# Substitutions in a minibinder against an Xcc1710-like protein

The target is an Xcc1710-like domain-containing protein from Pseudomonadota.

Target sequence: MKLTLETSAANLISAWEPDAIRVGKNWLRGHLILSSQHIIRDWAVTAPEALQAHDLKPAIDLGPKIILLGTGNRMVLPDINLMTELASQGIGLEIMDTPAACRTYNVLIHEYRDVVAALFIG

Starting binder: MSVLELIKKEREKSRSFQKELQKDVKENGLSPESKKLYQEFYKYQQEAKKTSELIAEYEENGRDFFDFR

Computed backbone of the complex, before any changes:
Amino acid sequence: MKLTLETSAANLISAWEPDAIRVGKNWLRGHLILSSQHIIRDWAVTAPEALQAHDLKPAIDLGPKIILLGTGNRMVLPDINLMTELASQGIGLEIMDTPAACRTYNVLIHEYRDVVAALFIG
Amino acid sequence: MSVLELIKKEREKSRSFQKELQKDVKENGLSPESKKLYQEFYKYQQEAKKTSELIAEYEENGRDFFDFR
Repeated sequence: MKLTLETSAANLISAWEPDAIRVGKNWLRGHLILSSQHIIRDWAVTAPEALQAHDLKPAIDLGPKIILLGTGNRMVLPDINLMTELASQGIGLEIMDTPAACRTYNVLIHEYRDVVAALFIG
Repeated sequence: MSVLELIKKEREKSRSFQKELQKDVKENGLSPESKKLYQEFYKYQQEAKKTSELIAEYEENGRDFFDFR
């Protein structure tokens, strides 16, 4: 069974800059949530250290086993309660800067369709 | 070790830490020691992750489209 799992359905991230990422051939700006099947633009968040579980509801609703949190151009650690809340729901939360999140997303999405990236961009 | 294997290994460490932390907080409540451990784990993990990704990138010939910088 040859599927389209690897390419367009994966929403691969082809490039990144401090204020944008490129998905396929399109440059996207603003904080966003990305999965193999969805791009959620205009994620209404302000700062990663103030992030709460309800802010991740759009990502959680995509049914992930793993959420990759890209905290921007440097690593910023969100409140510990975010980690423990997601763990209680059986969701792994990987915390890293956004360039690392983009690289990790691309590698993992080839094997896992239940990976979601929640990215602070800019 | 491949980029995928390195990332899977780092994920497993993070997931194991998350489960242990959640269990500790559930049993003993959130404490300053738990917050400190959380901060220290991710500081260390972030440094190791950058190194692992850089090494894996060179091993894969540097033609990964993530070399676009």

All structures and changes in binding here come from a computer model assessing predicted interfaces, and none is measured.

## 1. S34K+R69P

The starting binder is our first template. Its S34, in helix 2, grazes target I80, while R69 at the end of the tail has no settled contact. By the model, the mutant is less likely to bind, so the template stays. The complex cannot be placed reliably, which leaves no contacts to tell us which substitution is responsible.

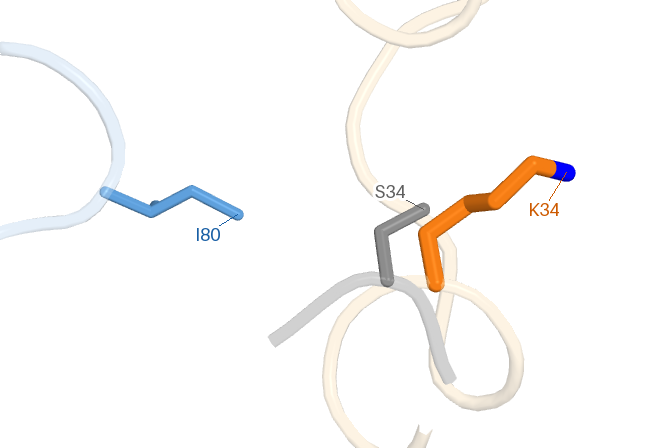
S34K near target I80, with the mutant laid onto the template's pose, the old side chain gray, the new one orange and target residues blue. Throughout, dashed lines are the polar contacts of just the one model drawn; the text counts only contacts that most of the models share.

## 2. Q22S+F66E

Q22 in binder helix 1 rests against target T84 and A87, and the tail residue F66 has no steady partner. The predicted chance of binding hardly moves, and neither substitution is kept. The shorter serine only skims T84 and A87, suggesting that close packing at this position is dispensable.

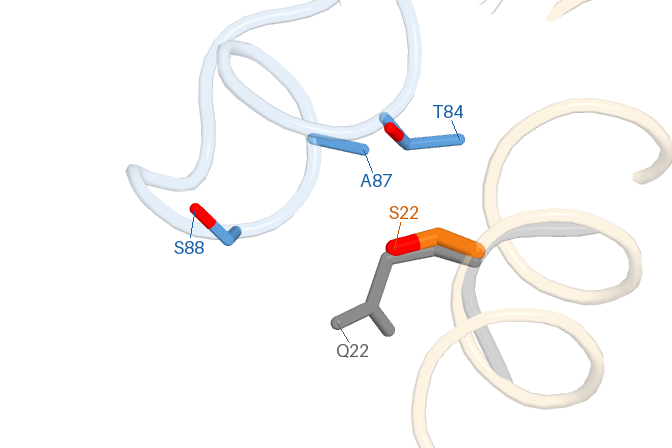
Q22S beside target T84, A87 and S88.

## 3. K8N+K35S+F68M

Binder K8 forms a salt bridge with target E111, K35 brushes target I80, and F68 makes no lasting contact. The model finds this combination less likely to bind, and it is dropped. No dependable pose emerges. Neutral asparagine cannot preserve the salt bridge, a plausible cost, but its effect cannot be separated from the others.

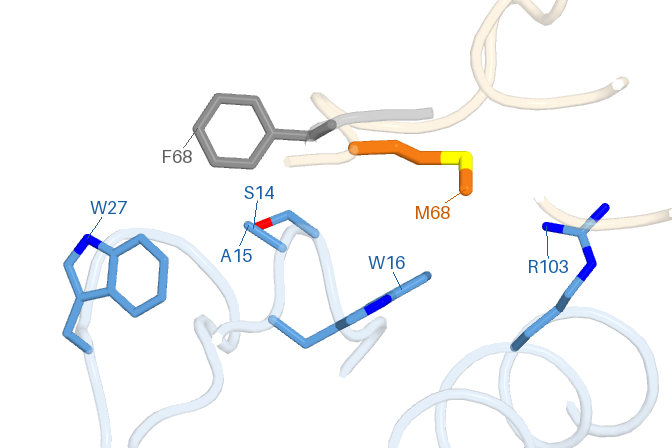
F68M with target S14, A15, W16, W27 and R103.

## 4. K35A+Y42H

In binder helix 2, K35 lies at the edge of target I80, while Y42 sits against target M75, L77, M83 and I95. Binding becomes less likely in the model, so the template stands. The mutant's placement is uncertain. A smaller, more polar histidine may suit that hydrophobic patch poorly, although the loss of K35 could also matter.

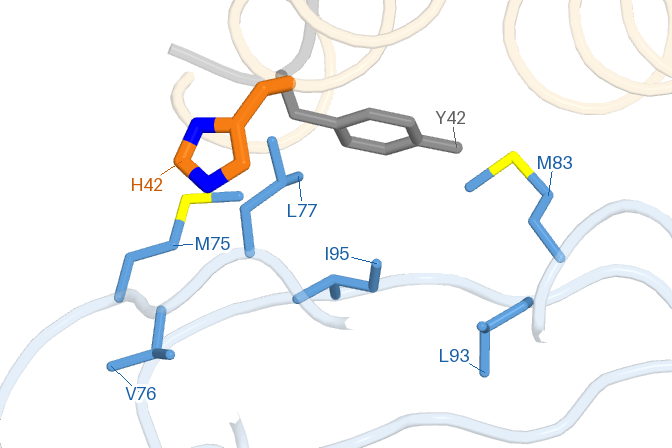
Y42H among target M75, V76, L77, M83, L93 and I95.

## 5. K8R+V25F+R69K

On the binder, K8 pairs with target E111, V25 leans on target T84, and R69 has no regular partner. This mutant is far less likely to bind, by the model, and is set aside. There is no trustworthy complex to inspect. K8R and R69K both conserve charge, so crowding by the bulky phenylalanine is a tempting explanation, but V25F is never tested alone.

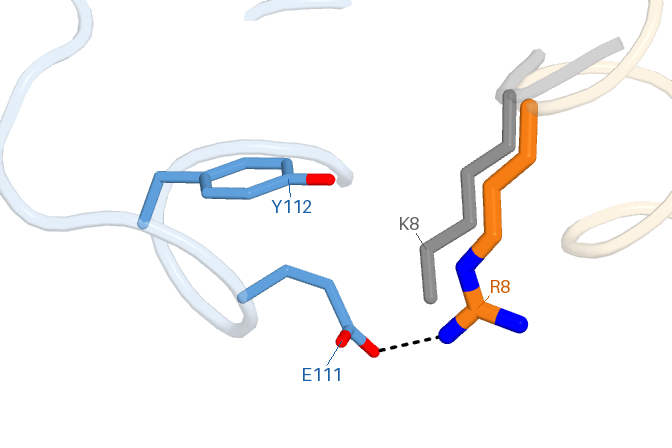
K8R near target E111 and Y112.

## 6. S52T

S52, in binder helix 2, has no consistent contact with the target. The model rates the mutant about as likely to bind as the template, which keeps its serine. Threonine finds no partner either. Farther along the helix, A56 now meets target R103 and E60 forms a salt bridge with it, without evident benefit.

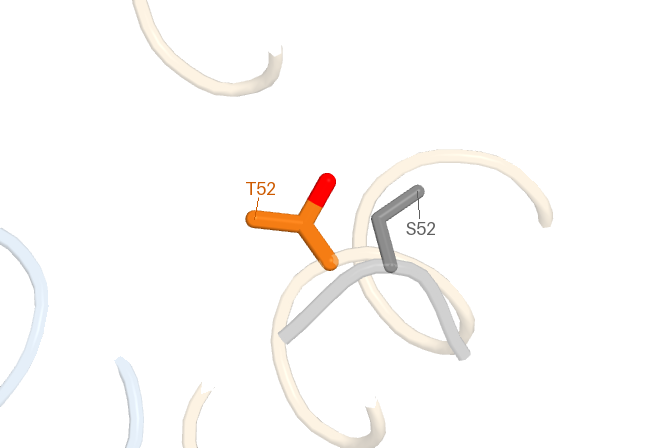
S52T, with no target residue close enough to draw.

## 7. R11L+Q18S+Y42M

Binder R11 lies against target I66, E94 and L108. Q18 touches target M83, A87 and G92 and hydrogen-bonds to the backbone of L93, while Y42 covers target M75, L77, M83 and I95. The predicted likelihood of binding falls steeply, and all three substitutions are discarded. The model cannot settle on a pose. Shortening a hydrogen-bonding side chain while removing an aromatic ring may loosen both helices' hold at once, though the individual costs are unknown.

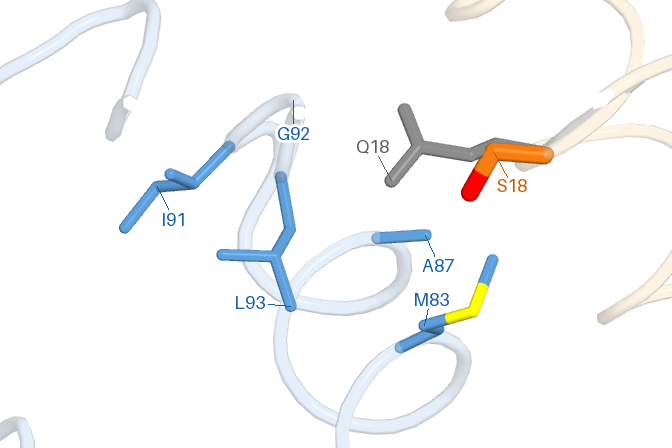
Q18S beside target M83, A87, I91, G92 and L93.

## 8. K49V

K49 in binder helix 2 rests on target M96. With valine, binding is neither more nor less likely in the model, and the template is unchanged. V49 retains M96 and adds target A100, but binder E53 loses its salt bridge to target R103, and other contacts shift around target M83 and L77. The gains and losses may simply cancel.

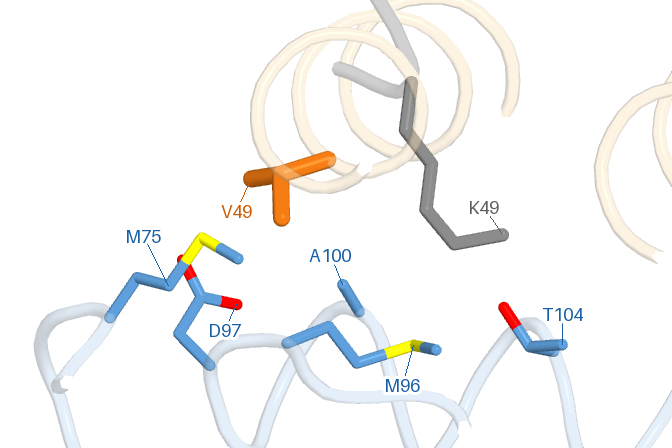
K49V with target M75, M96, D97, A100 and T104.

## 9. L30V+Y42F+F65P

L30, in the loop between the binder's helices, touches target I80. Y42 contacts target M75, L77, M83 and I95, and F65 in the tail has no stable contact. By the model, this mutant is more likely to bind, and it becomes the template.

V30 still meets I80, P65 remains unengaged, and F42 lies along the target loop at M75, V76 and L77. Keeping the ring while shedding its hydroxyl may suit these nonpolar residues, but the gain belongs to the three substitutions together.

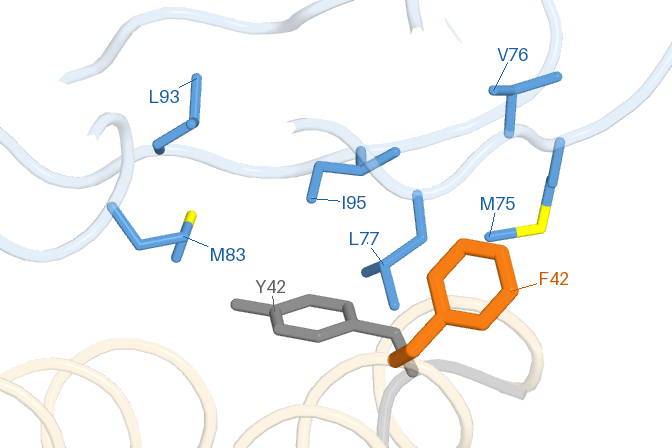
Y42F among target M75, V76, L77, M83, L93 and I95.

## 10. F68V

F68 sits in the binder's tail with no persistent hold on the target. The model sees essentially the same chance of binding, so phenylalanine stays. Valine also makes no steady contact, as one would expect of a position outside the interface.

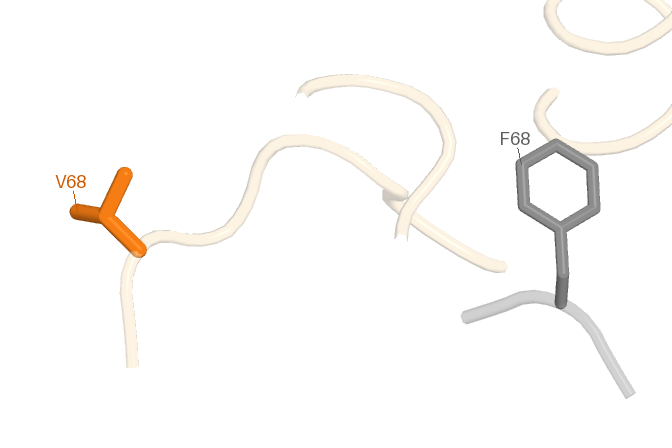
F68V, with the old binder laid onto the new pose and no target residue near enough to draw.

## 11. R11M

In the current template, R11 of helix 1 lies against target I66 and L108. Methionine makes the binder more likely to bind, according to the model, and is carried forward. M11 keeps both contacts and also touches target E94. Although that glutamate might seem a natural partner for arginine, R11 has no salt bridge to it. A flexible, uncharged side chain probably fits better because it covers the isoleucine and leucine without partly burying a charge.

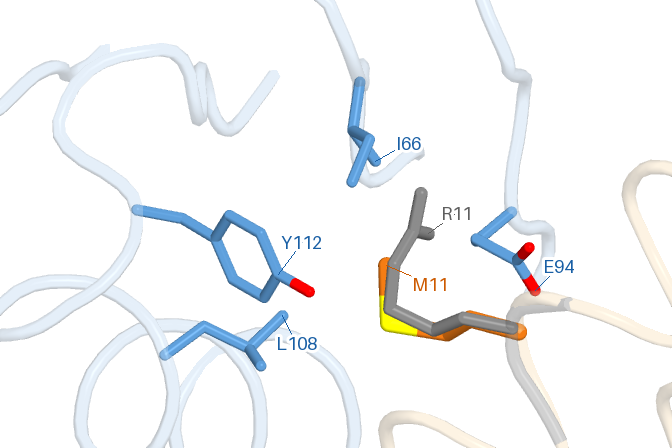
R11M with target I66, E94, L108 and Y112.

## 12. Q18R+Q22N

Binder Q18 now hydrogen-bonds to the target backbone at M83, I91 and L93, and nestles against M83, A87 and G92. Q22 rests on target T84 and A87. The pair leaves the mutant less likely to bind in the model, and both glutamines are retained.

R18 gains a salt bridge to target E94 but gives up the backbone hydrogen bonds, while N22 scarcely reaches its neighbours. Since shortening residue 22 is tolerated in mutant 2, Q18R is the likelier cause. An added charge pair seems a poor exchange for well-placed bonds to the main chain.

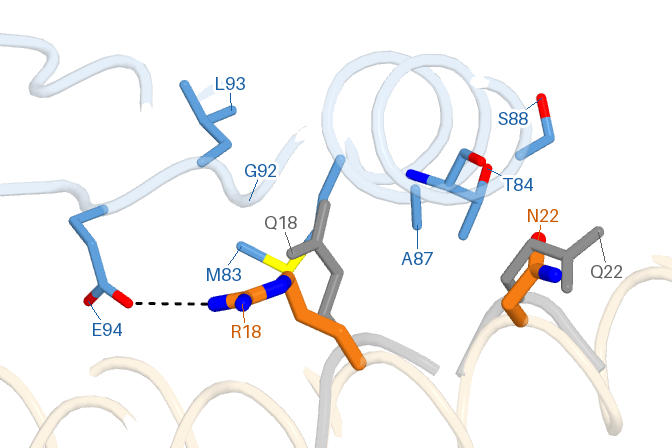
Q18R+Q22N near target M83, T84, A87, G92, L93 and E94.

## 13. R15W+S52T

R15 in binder helix 1 contacts target G92, and S52 lightly brushes target R103 and T104. Binding is more likely by the model, and both substitutions enter the template.

W15 spreads across target A87, G90, I91 and G92. Glycines leave the backbone exposed, offering a surface that a broad indole ring can cover. Nearby, binder Q18 loses its hydrogen bonds to target M83 and I91 but settles against L93. T52 has no steady contact, and S52T alone makes little difference in mutant 6, so tryptophan probably supplies the gain.

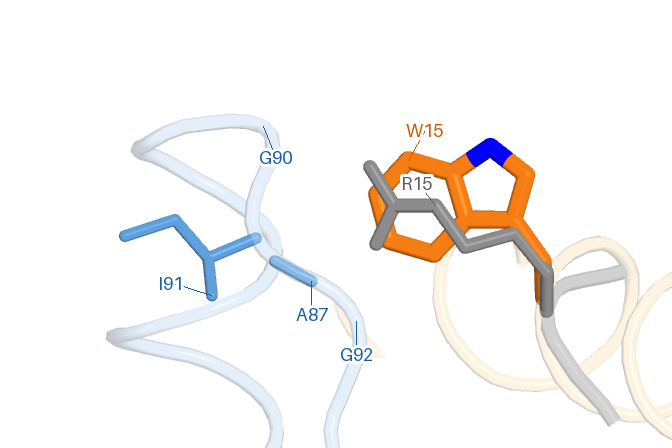
R15W beside target A87, G90, I91 and G92.

## 14. E53R

E53 in binder helix 2 touches target A100 and forms a salt bridge with R103, but also sits near the target's negatively charged D97. Reversing the charge leaves the modelled likelihood of binding about level, and glutamate stays. R53 bridges to D97 and now has the positive R103 as a neighbour. Either charge apparently buys an attraction at the price of a repulsion.

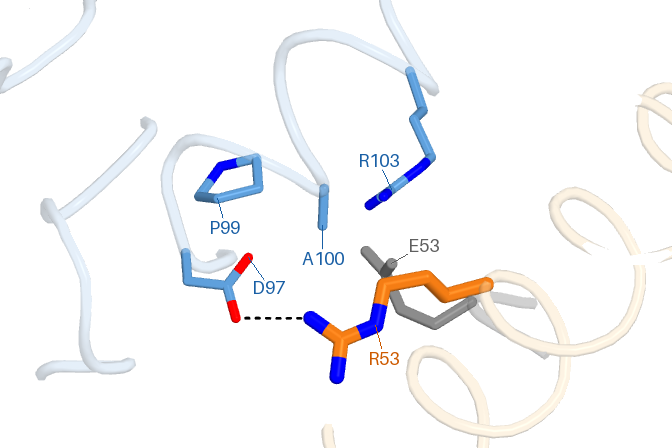
E53R with target D97, P99, A100 and R103.

## 15. Y38K

Y38 in binder helix 2 lies against target L77, P78, D79, I80 and M83, hydrogen-bonding to the backbone of P78 and D79. The lysine mutant comes out less likely to bind in the model and is not kept. K38 still reaches L77, I80 and M83 and bonds to P78, but loses D79. Elsewhere, binder Q18 rearranges its contacts and E53 loses its bridge to target R103. A thin, charged chain probably cannot replace a ring that both covers hydrophobic surface and positions a hydroxyl.

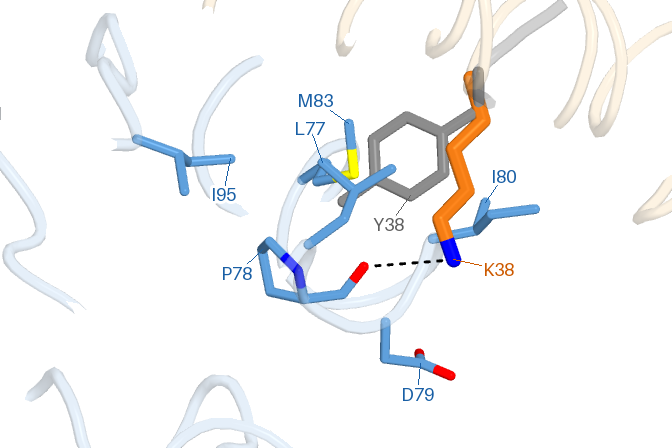
Y38K among target L77, P78, D79, I80, M83 and I95.

## 16. K49V

In this template, binder K49 contacts target M96, D97 and A100, with a salt bridge to D97. The model judges the mutant more likely to bind, and V49 joins the template.

Valine gives up the salt bridge and sits against target M75 and M96, while binder E53 and A56 gain packing against target R103. A compact hydrophobic side chain plausibly suits the methionines. The same substitution is neutral in mutant 8, where it does not reach M75 and the E53 salt bridge is lost, so its value seems to depend on how the surrounding sequence seats the helix.

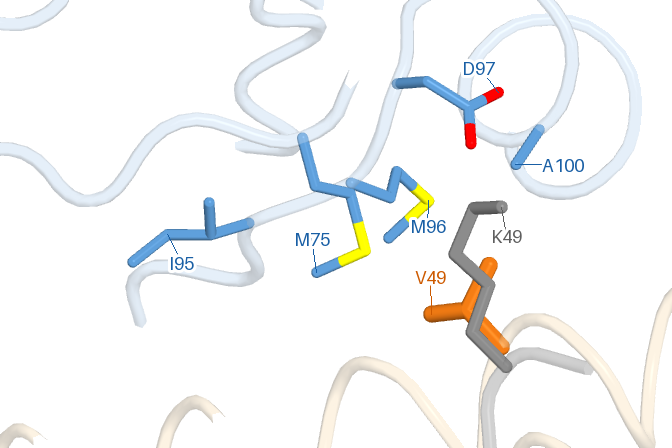
K49V with target M75, I95, M96, D97 and A100.

## 17. F68V

The binder's F68 still lacks a regular partner on the target. Predicted binding is about as likely with valine, and the substitution is left out. V68 is no more engaged than the phenylalanine, which agrees with mutant 10 in suggesting that this tail position contributes little.

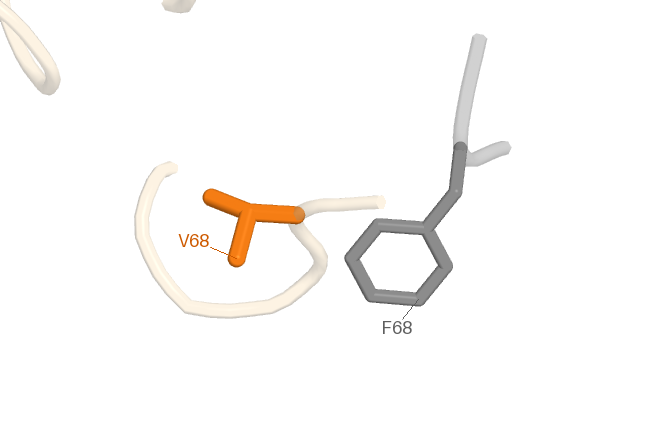
F68V, shown with the old binder superposed on the new pose and no target residue within drawing range.

## 18. F42A+Q46I+V49R

Along binder helix 2, F42 covers target M75, V76 and L77, Q46 touches M75, and V49 meets M75 and M96. By the model, the chance of binding is much the same, and the template is retained.

A42 holds only L77, and I46 just grazes M75. R49 keeps M96 and adds a hydrogen bond to the backbone of target I95. That bond might offset some lost packing, but the contacts do not fully explain why removing the ring is tolerated.

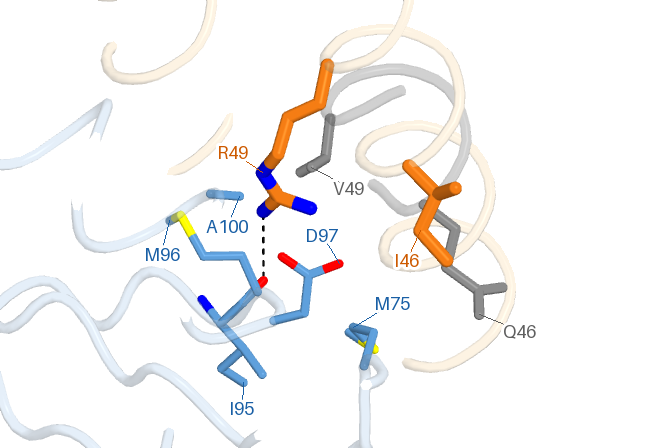
Q46I+V49R near target M75, I95, M96, D97 and A100.

## The final design and what the target favors

The best design carries R11M+R15W+L30V+Y42F+K49V+S52T+F65P. By the model, it is far more likely to bind than the starting binder, and its interface is predicted with confidence.

Final binder: MSVLELIKKEMEKSWSFQKELQKDVKENGVSPESKKLYQEFFKYQQEAVKTTELIAEYEENGRDPFDFR

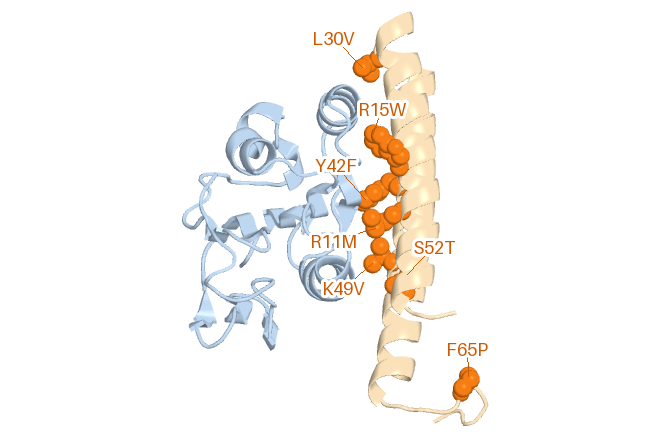
The whole final complex, with the target pale blue, the binder pale orange and side chains that differ from the start as orange spheres.

The predictions favor hydrophobic coverage combined with hydrogen bonds to the target's backbone. On binder helix 1, that means a flexible nonpolar residue at 11 against target I66 and L108, probably a broad aromatic at 15 over target G90 to G92, and glutamine at 18 to bond with the backbone of target L93. Binder L4, I7, L21 and V25 extend the nonpolar face, though none is tested alone.

On helix 2, the model prefers tyrosine at 38, against the target stretch from L77 to M83, and, in the later template, valine at 49 against target M75 and M96. Phenylalanine at 42 fits the target's M75 to L77 loop, yet alanine is tolerated there alongside Q46I+V49R. Position 53 accepts either charge between target D97 and R103, while the substitutions tested alone at 52 and 68 make little difference.

The predictions argue against replacing binder Y38 with lysine or trading Q18's backbone bonding for a salt bridge. Changes at binder K8 and K35, a bulky residue at 25 and histidine at 42 also warrant caution, although each appears only in combinations whose effects cannot be separated.